The starting design is a nanobody (VHH) of 116 residues, set against a dynein light chain from Alveolata.

Target sequence: MTERNVTWVVCEMDQDMKNDVEQQVNRAIDQKETEKEISEYIKSFFDKKYSPNWHCVVGKHFASYVTYTSKHYIFFYIGQMAILLYKL

Starting nanobody: QVQLVESGGGLVRTGGSLRLSCAASGSGFRLFSAKWYRQAPGLQREWIATIKNARMTFYASSVEGRFTGSRENEETVYLYLNNLEPEDTAVYYCEVKDKATRQSYWGQGTQVTVSS

Predicted complex (target, then binder):
Amino acid sequence: MTERNVTWVVCEMDQDMKNDVEQQVNRAIDQKETEKEISEYIKSFFDKKYSPNWHCVVGKHFASYVTYTSKHYIFFYIGQMAILLYKL
Amino acid sequence: QVQLVESGGGLVRTGGSLRLSCAASGSGFRLFSAKWYRQAPGLQREWIATIKNARMTFYASSVEGRFTGSRENEETVYLYLNNLEPEDTAVYYCEVKDKATRQSYWGQGTQVTVSS
């Protein structure tokens, strides 16, 4: 069970992939010190499990407009930290 | 050998405030992260906050906006409890993780009691 408040903003992913997102973001926060390290952790997991080419952006507040493969896009908050994850 | 002491608990009226502190000491200890938990009688321990640094603090929805964590230095963190309610009555625990070893250490807890 996660120990952090997650707010899903946009989710174009199946449930299994979304479950991985939640698990991996919590693991990344537990192990990493910076937003860049968190983004690297999450991207690397998804590249390995779900094939390249994933991209991950982590920050406090941003807007985005990106091209992505159908069903491979999620944008959410954990606390005040925004996370975008998508596959090209 | 790392020793961890929580302090700052006490009896306070509804709407009151307290500052909890969590101080770790030990040769070579440097704080990676601190987490705050609480446990009311008969209930499971509930996570309430994670403090990694000024840019990375996270809170449970039940306390967000009322509780604020801060890191004083490599050995000490605070948790500011504001607008306390009787439902906040619990023993508050701190878990710290060492930066080098990633080992976790727990204190024995500090009691917070909020009266009506």
């Amino acid at each position: 069970m996660t120990e952090r408040n997650v707010t899903w903003v946009v989710c174009e992913m199946d449930q299994d992939m979304k479950n991985d997102v939640e698990q991996q973001v919590n693991r990344a926060i537990d192990q990493k010190e910076t937003e860049k390290e968190i983004s690297e952790y999450i991207k690397s997991f998804f590249d390995k499990k779900y094939s390249p080419n994933w991209h991950c952006v982590v920050g406090k507040h941003f807007a985005s407009y990106v091209t992505y493969t159908s069903k491979h896009y999620i944008f959410f908050y954990i606390g005040q930290m925004a996370i975008l994850l998508y596959k090209l | 050998q790392v020793q961890l002491v929580e302090s700052g608990g006490g009896l306070v009226r509804t709407g009151g405030s307290l500052r909890l502190s969590c101080a770790a000491s030990g040769s070579g200890f440097r704080l990676f992260s601190a987490k705050w938990y609480r446990q009311a009688p008969g209930l499971q321990r509930e996570w309430i906050a994670t403090i990694k640094n000024a840019r990375m603090t996270f809170y449970a929805s039940s306390v967000e906006g009322r509780f604020t964590g801060s890191r004083e230095n490599e050995e000490t963190v605070y948790l500011y409890l504001n607008n306390l309610e009787p439902e906040d009555t619990a023993v508050y625990y701190c878990e710290v993780k060492d930066k080098a070893t990633r080992q976790s250490y727990w204190g024995q807890g500090t009691q917070v009691t909020v009266s009506s």

Residues are numbered sequentially along each chain, not by an antibody scheme. All structures here are computer models, and all effects on binding are predictions drawn from them, not measurements.

In the nanobody's CDR2, Phe58 lies against the target's Ile29, Ile78, Met81 and Arg4. Lys52 and Asn53 hydrogen-bond to the target backbone, Arg55 pairs with target Glu35, and Met56 rests on target Glu33, Thr34, Glu35 and Ile38. From CDR1, Phe32 covers target Asp30, Gln31 and Glu33, while Lys35 pairs with target Glu3 and Asp30. Framework residues Tyr37 and Trp47 meet the target's N-terminus, and Lys99 of CDR3 forms a salt bridge with target Glu33.

Each design is compared with the parent sequence, meaning the best one so far.

## Design 1: F58Y

With F58Y, the complex is predicted to form less readily. The parent's Phe58 sits among target Ile29, Ile78, Met81 and Arg4, a largely nonpolar setting. Tyrosine keeps the ring but adds a hydroxyl, which may lack room or a partner there. The variant has no reliable pose to confirm this.

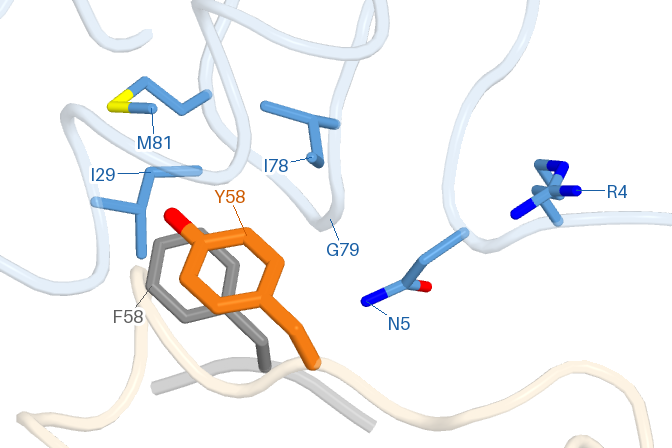
F58Y near target Arg4, Ile29, Ile78 and Met81, with the old side chain in gray, the new one in orange and target residues in blue. In every panel, a dashed line is a polar contact in that particular model; the discussion ignores those that don't recur across predictions.

## Design 2: F58G

The substitution F58G loosens the nanobody's predicted hold on the target. Glycine removes the side chain that spans the target's two isoleucines and methionine, and makes the backbone more flexible. Either could be costly, but the model cannot place this variant with confidence.

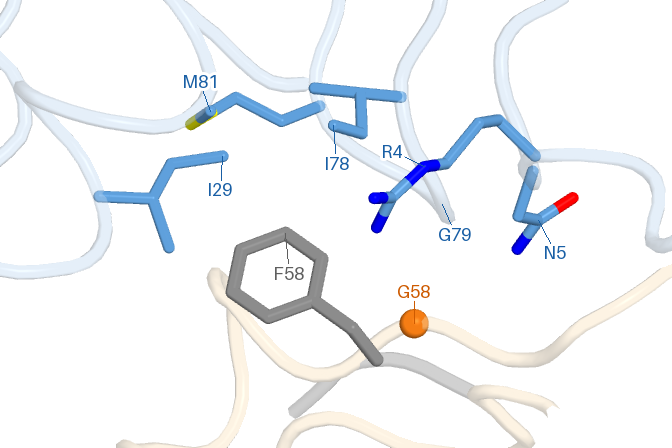
F58G beside target Arg4, Ile29, Ile78 and Met81.

## Design 3: R102K

Carrying R102K, the nanobody is predicted to perform about like the parent sequence. Arg102, in CDR3, only grazes target Gln31, and lysine preserves its charge. A conservative change at so slight a contact plausibly matters little, although the variant's pose is uncertain. Arginine stays.

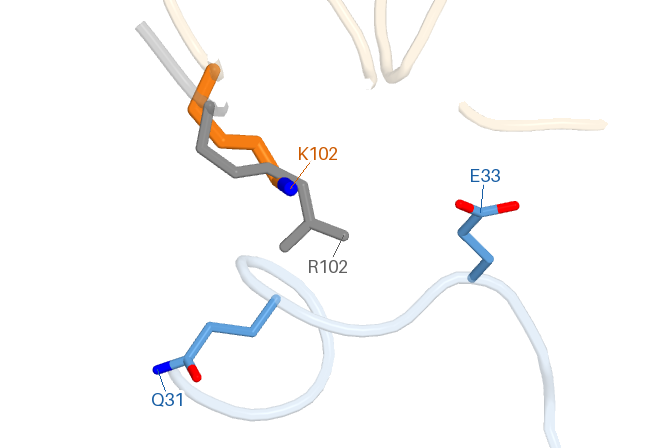
R102K with target Gln31 and Glu33.

## Design 4: F32R

Between F32R and the parent sequence, the predicted advantage in binding goes to the parent. The nanobody's Phe32 lies across target Asp30, Gln31 and Glu33. Arginine might seem suited to these acidic neighbors, but a flat ring may cover them better than a flexible, charged chain. No dependable pose is available to settle the question.

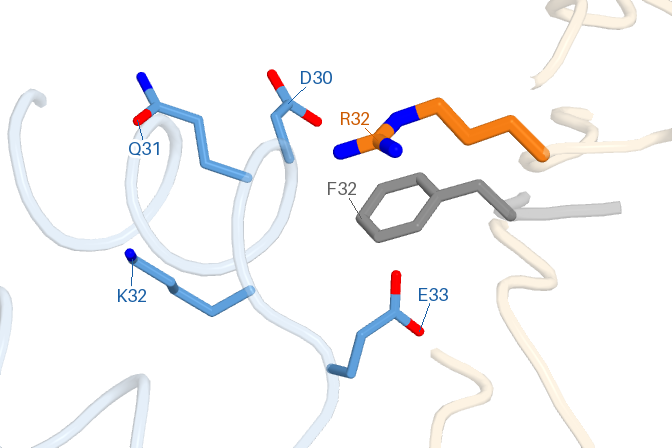
F32R alongside target Asp30, Gln31, Lys32 and Glu33.

## Design 5: F58V

If the nanobody takes on F58V, it is expected to associate less readily with the target. Valine is nonpolar like phenylalanine, but probably too short to reach across target Ile29, Ile78 and Met81. Its placement is unresolved, though the outcome suggests that hydrophobicity alone is not enough.

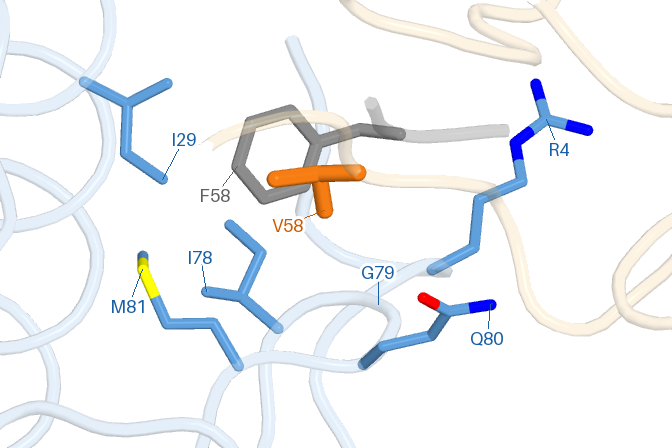
F58V amid target Arg4, Ile29, Ile78 and Met81.

## Design 6: N53I

The modelled effect of N53I is a looser hold. The parent's Asn53 hydrogen-bonds to the backbone of target Glu33, in a loop between two helices. An isoleucine side chain cannot make that bond, which is a likely explanation, though the variant yields no trustworthy pose.

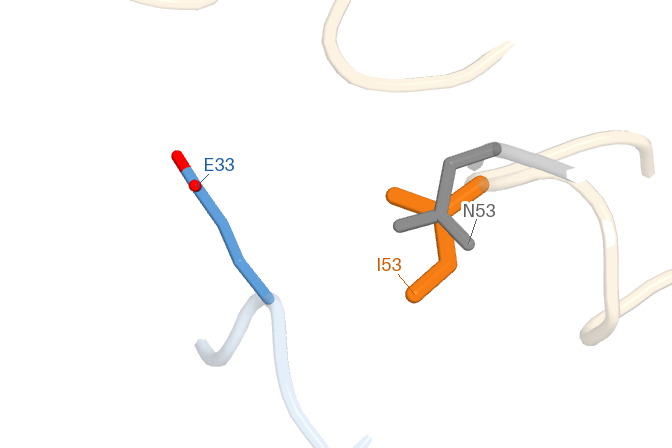
N53I next to target Glu33.

## Design 7: T50H

With T50H, the nanobody is predicted to outperform the parent sequence by a wide margin. Thr50, in CDR2, makes only glancing contact with target Arg4. Histidine hydrogen-bonds to that arginine and also packs against target Ile29. Its ring offers both polar nitrogens and a flat face, which appears to suit a spot between a charged residue and a nonpolar one.

The gain comes even though the nanobody's Lys35 and Tyr37 lose their bonds to target Glu3, and its Phe32 leaves target Asp30. T50H joins the parent sequence.

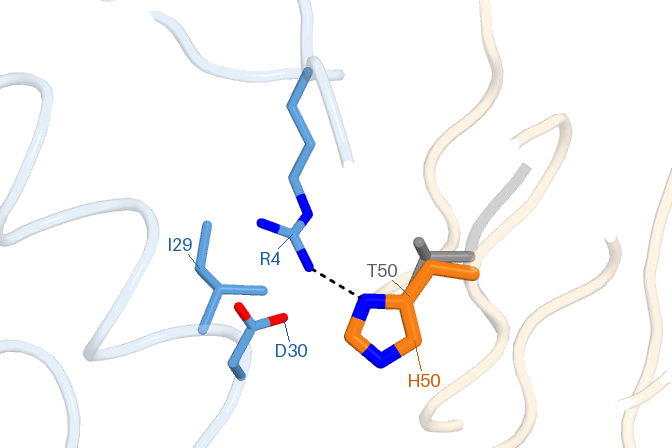
T50H with target Arg4, Ile29 and Asp30.

## Design 8: R55V

Set against R55V, the parent sequence has the advantage in predicted binding. Arg55 forms a salt bridge with target Glu35, whereas the short, uncharged valine scarcely reaches it. The neighboring Met56 also loses contact with that glutamate. The cost probably lies in giving up both the charge pair and the packing beside it.

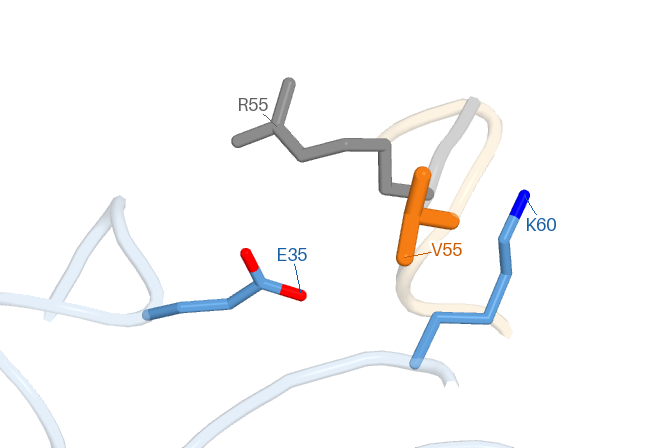
R55V near target Glu35 and Lys60.

## Design 9: M56Y

After M56Y, the complex is predicted to form more readily. Met56 rests on target Thr34, Glu35 and Ile38. Tyrosine keeps the Glu35 contact, adds a hydrogen bond to it, and packs against target Lys60, Gln80 and Met81. A broad ring with a polar tip seems well matched to this mixed surface.

Nearby, the nanobody's Arg55 now packs against target Lys60 and bonds to it through its own backbone. Asn53 recovers its bond to the target Glu33 backbone, while Phe32 loses a contact with target Lys32. M56Y is carried forward alongside T50H.

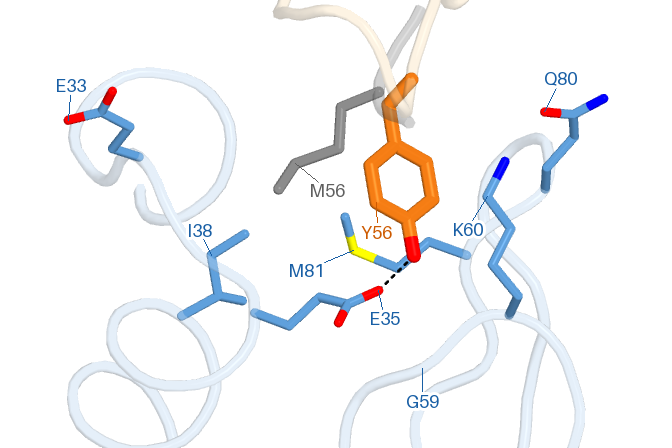
M56Y among target Glu35, Ile38, Lys60, Gln80 and Met81.

## Design 10: K52Y

The substitution K52Y weakens the predicted grip on the target. Lys52 packs on target Ile29 and hydrogen-bonds to the backbone of both Ile29 and Lys32. Tyrosine touches more of the target, adding packing on Lys32, Glu33 and Ile38, but keeps only the Lys32 bond. Lysine's amino group can serve several carbonyls at the end of a helix, and extra packing apparently does not replace that.

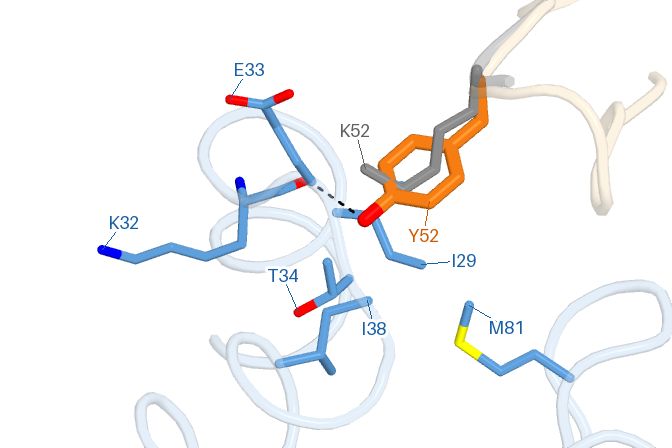
K52Y against target Ile29, Lys32, Glu33 and Ile38.

## Design 11: H50W

Bearing H50W, the nanobody is expected to underperform the parent sequence. Tryptophan still packs on target Ile29 but lacks histidine's hydrogen bond to target Arg4. The nanobody's Lys35 also loses its bonds to target Thr2 and Asp30, although it escapes the like charge of Arg4. The larger ring may disturb this polar cluster.

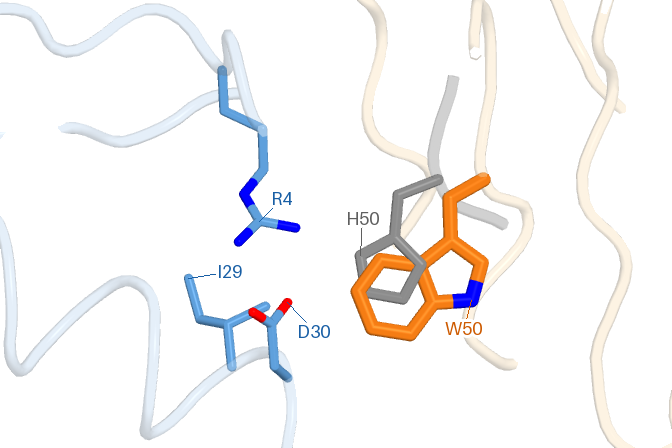
H50W beside target Arg4, Ile29 and Asp30.

## Design 12: F58A

In a comparison of F58A with the parent sequence, predicted binding strongly favors the parent. Phe58 here covers target Arg4, Ile29, Ile78 and Gly79, while alanine merely brushes target Asn5. The nanobody shifts, and its Tyr56 moves onto Ile29 and Ile78. Its Trp47 leaves target Arg4, and Lys35 and Asn53 each lose a hydrogen bond. The phenyl ring thus seems to position the wider interface as well as cover its own patch.

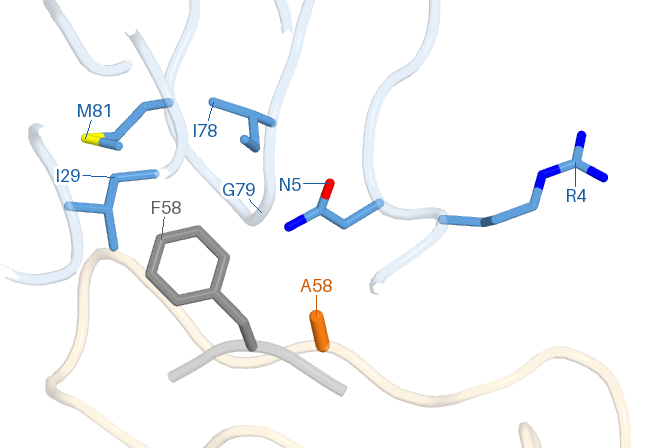
F58A with target Arg4, Asn5, Ile29, Ile78 and Gly79.

## Design 13: N53P

With N53P, the complex is predicted to form far less readily. The bond from Asn53 to the target Glu33 backbone disappears, and proline makes no lasting contact in its place. The nanobody's Arg55 also comes close to the like charge of target Lys60. Proline's rigid backbone may compound the lost bond by reshaping CDR2.

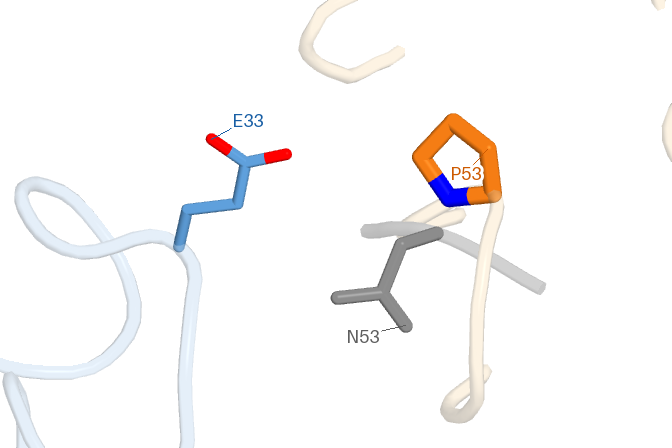
N53P near target Glu33.

## Design 14: F58E

The computed effect of F58E is a much looser hold. Glutamate could in principle pair with target Arg4, but it replaces a ring with a charge beside target Ile29 and Ile78. Stripping water from a carboxylate in such surroundings is usually costly. This remains an inference, since no convincing pose emerges.

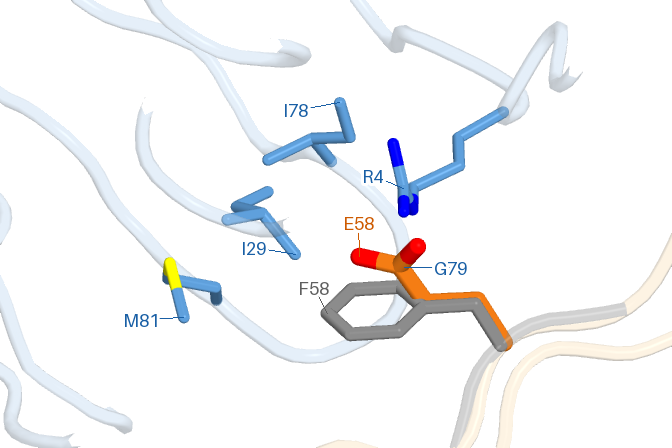
F58E laid onto the parent's pose, with target Arg4, Ile29, Ile78 and Met81.

## Design 15: Y56V

Given Y56V, the nanobody is predicted to fall far short of the parent sequence. Valine touches only target Thr34, giving up tyrosine's hydrogen bond to target Glu35 and its packing on Lys60, Gln80 and Met81. The pose shifts, and the nanobody's Lys35 trades target Thr2 and Asp30 for Glu3. New contacts made by its Phe32 evidently do not compensate for the missing reach and polar tip.

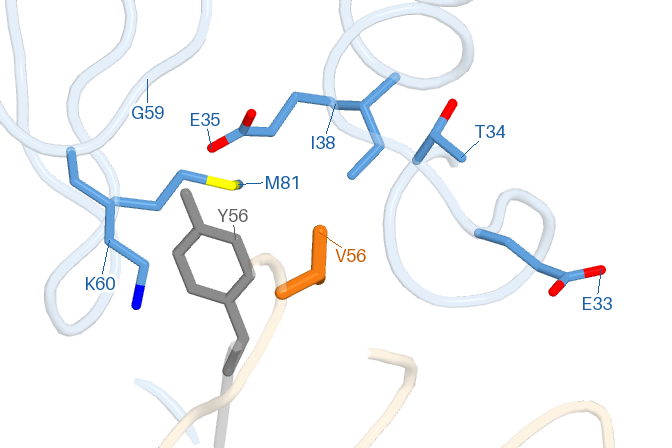
Y56V amid target Thr34, Glu35, Lys60 and Met81.

## Design 16: N53R

Between N53R and the parent sequence, the parent has a large predicted advantage. Arginine packs against target Glu33 and forms a salt bridge with it, but asparagine's bond to the backbone of that residue is gone. Isoleucine, proline and arginine all fare worse here, suggesting that the short backbone bond matters more than a charge pair at this position.

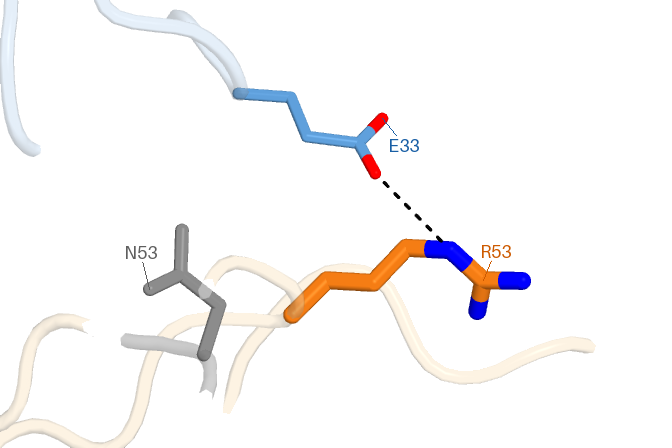
N53R beside target Glu33.

## What the target wants from a binder

The best design overall carries T50H and M56Y: QVQLVESGGGLVRTGGSLRLSCAASGSGFRLFSAKWYRQAPGLQREWIAHIKNARYTFYASSVEGRFTGSRENEETVYLYLNNLEPEDTAVYYCEVKDKATRQSYWGQGTQVTVSS

It is predicted to bind far better than the starting design, and its modelled interface is moderately confident.

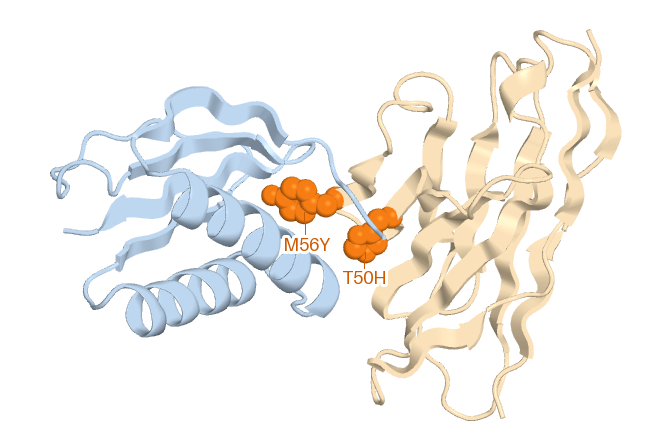
The whole final complex, with the target in pale blue, the nanobody in pale orange and the side chains that differ from the start as orange spheres.

The predictions favor an interface carried by CDR2, with three rings doing different jobs. Position 58 prefers phenylalanine against target Ile29 and Ile78, over smaller, charged or hydroxyl-bearing replacements. Position 50 prefers histidine, a compact polar ring that meets both target Arg4 and Ile29. Position 56 prefers tyrosine, which bonds to target Glu35 while reaching Lys60, Gln80 and Met81.

Among these rings, the models favor Lys52 and Asn53 for hydrogen bonds to the target backbone, and Arg55 for its salt bridge with target Glu35. Outside CDR2, phenylalanine is preferred to arginine at nanobody position 32, while position 102 accepts arginine or lysine about equally. The nanobody's Lys35, Trp47, Glu64 and Lys99 also contact the target, but their preferences are untested.

The predictions argue against shrinking the rings at 56 and 58, enlarging the one at 50, or trading bonds to the target backbone for extra packing or a new salt bridge.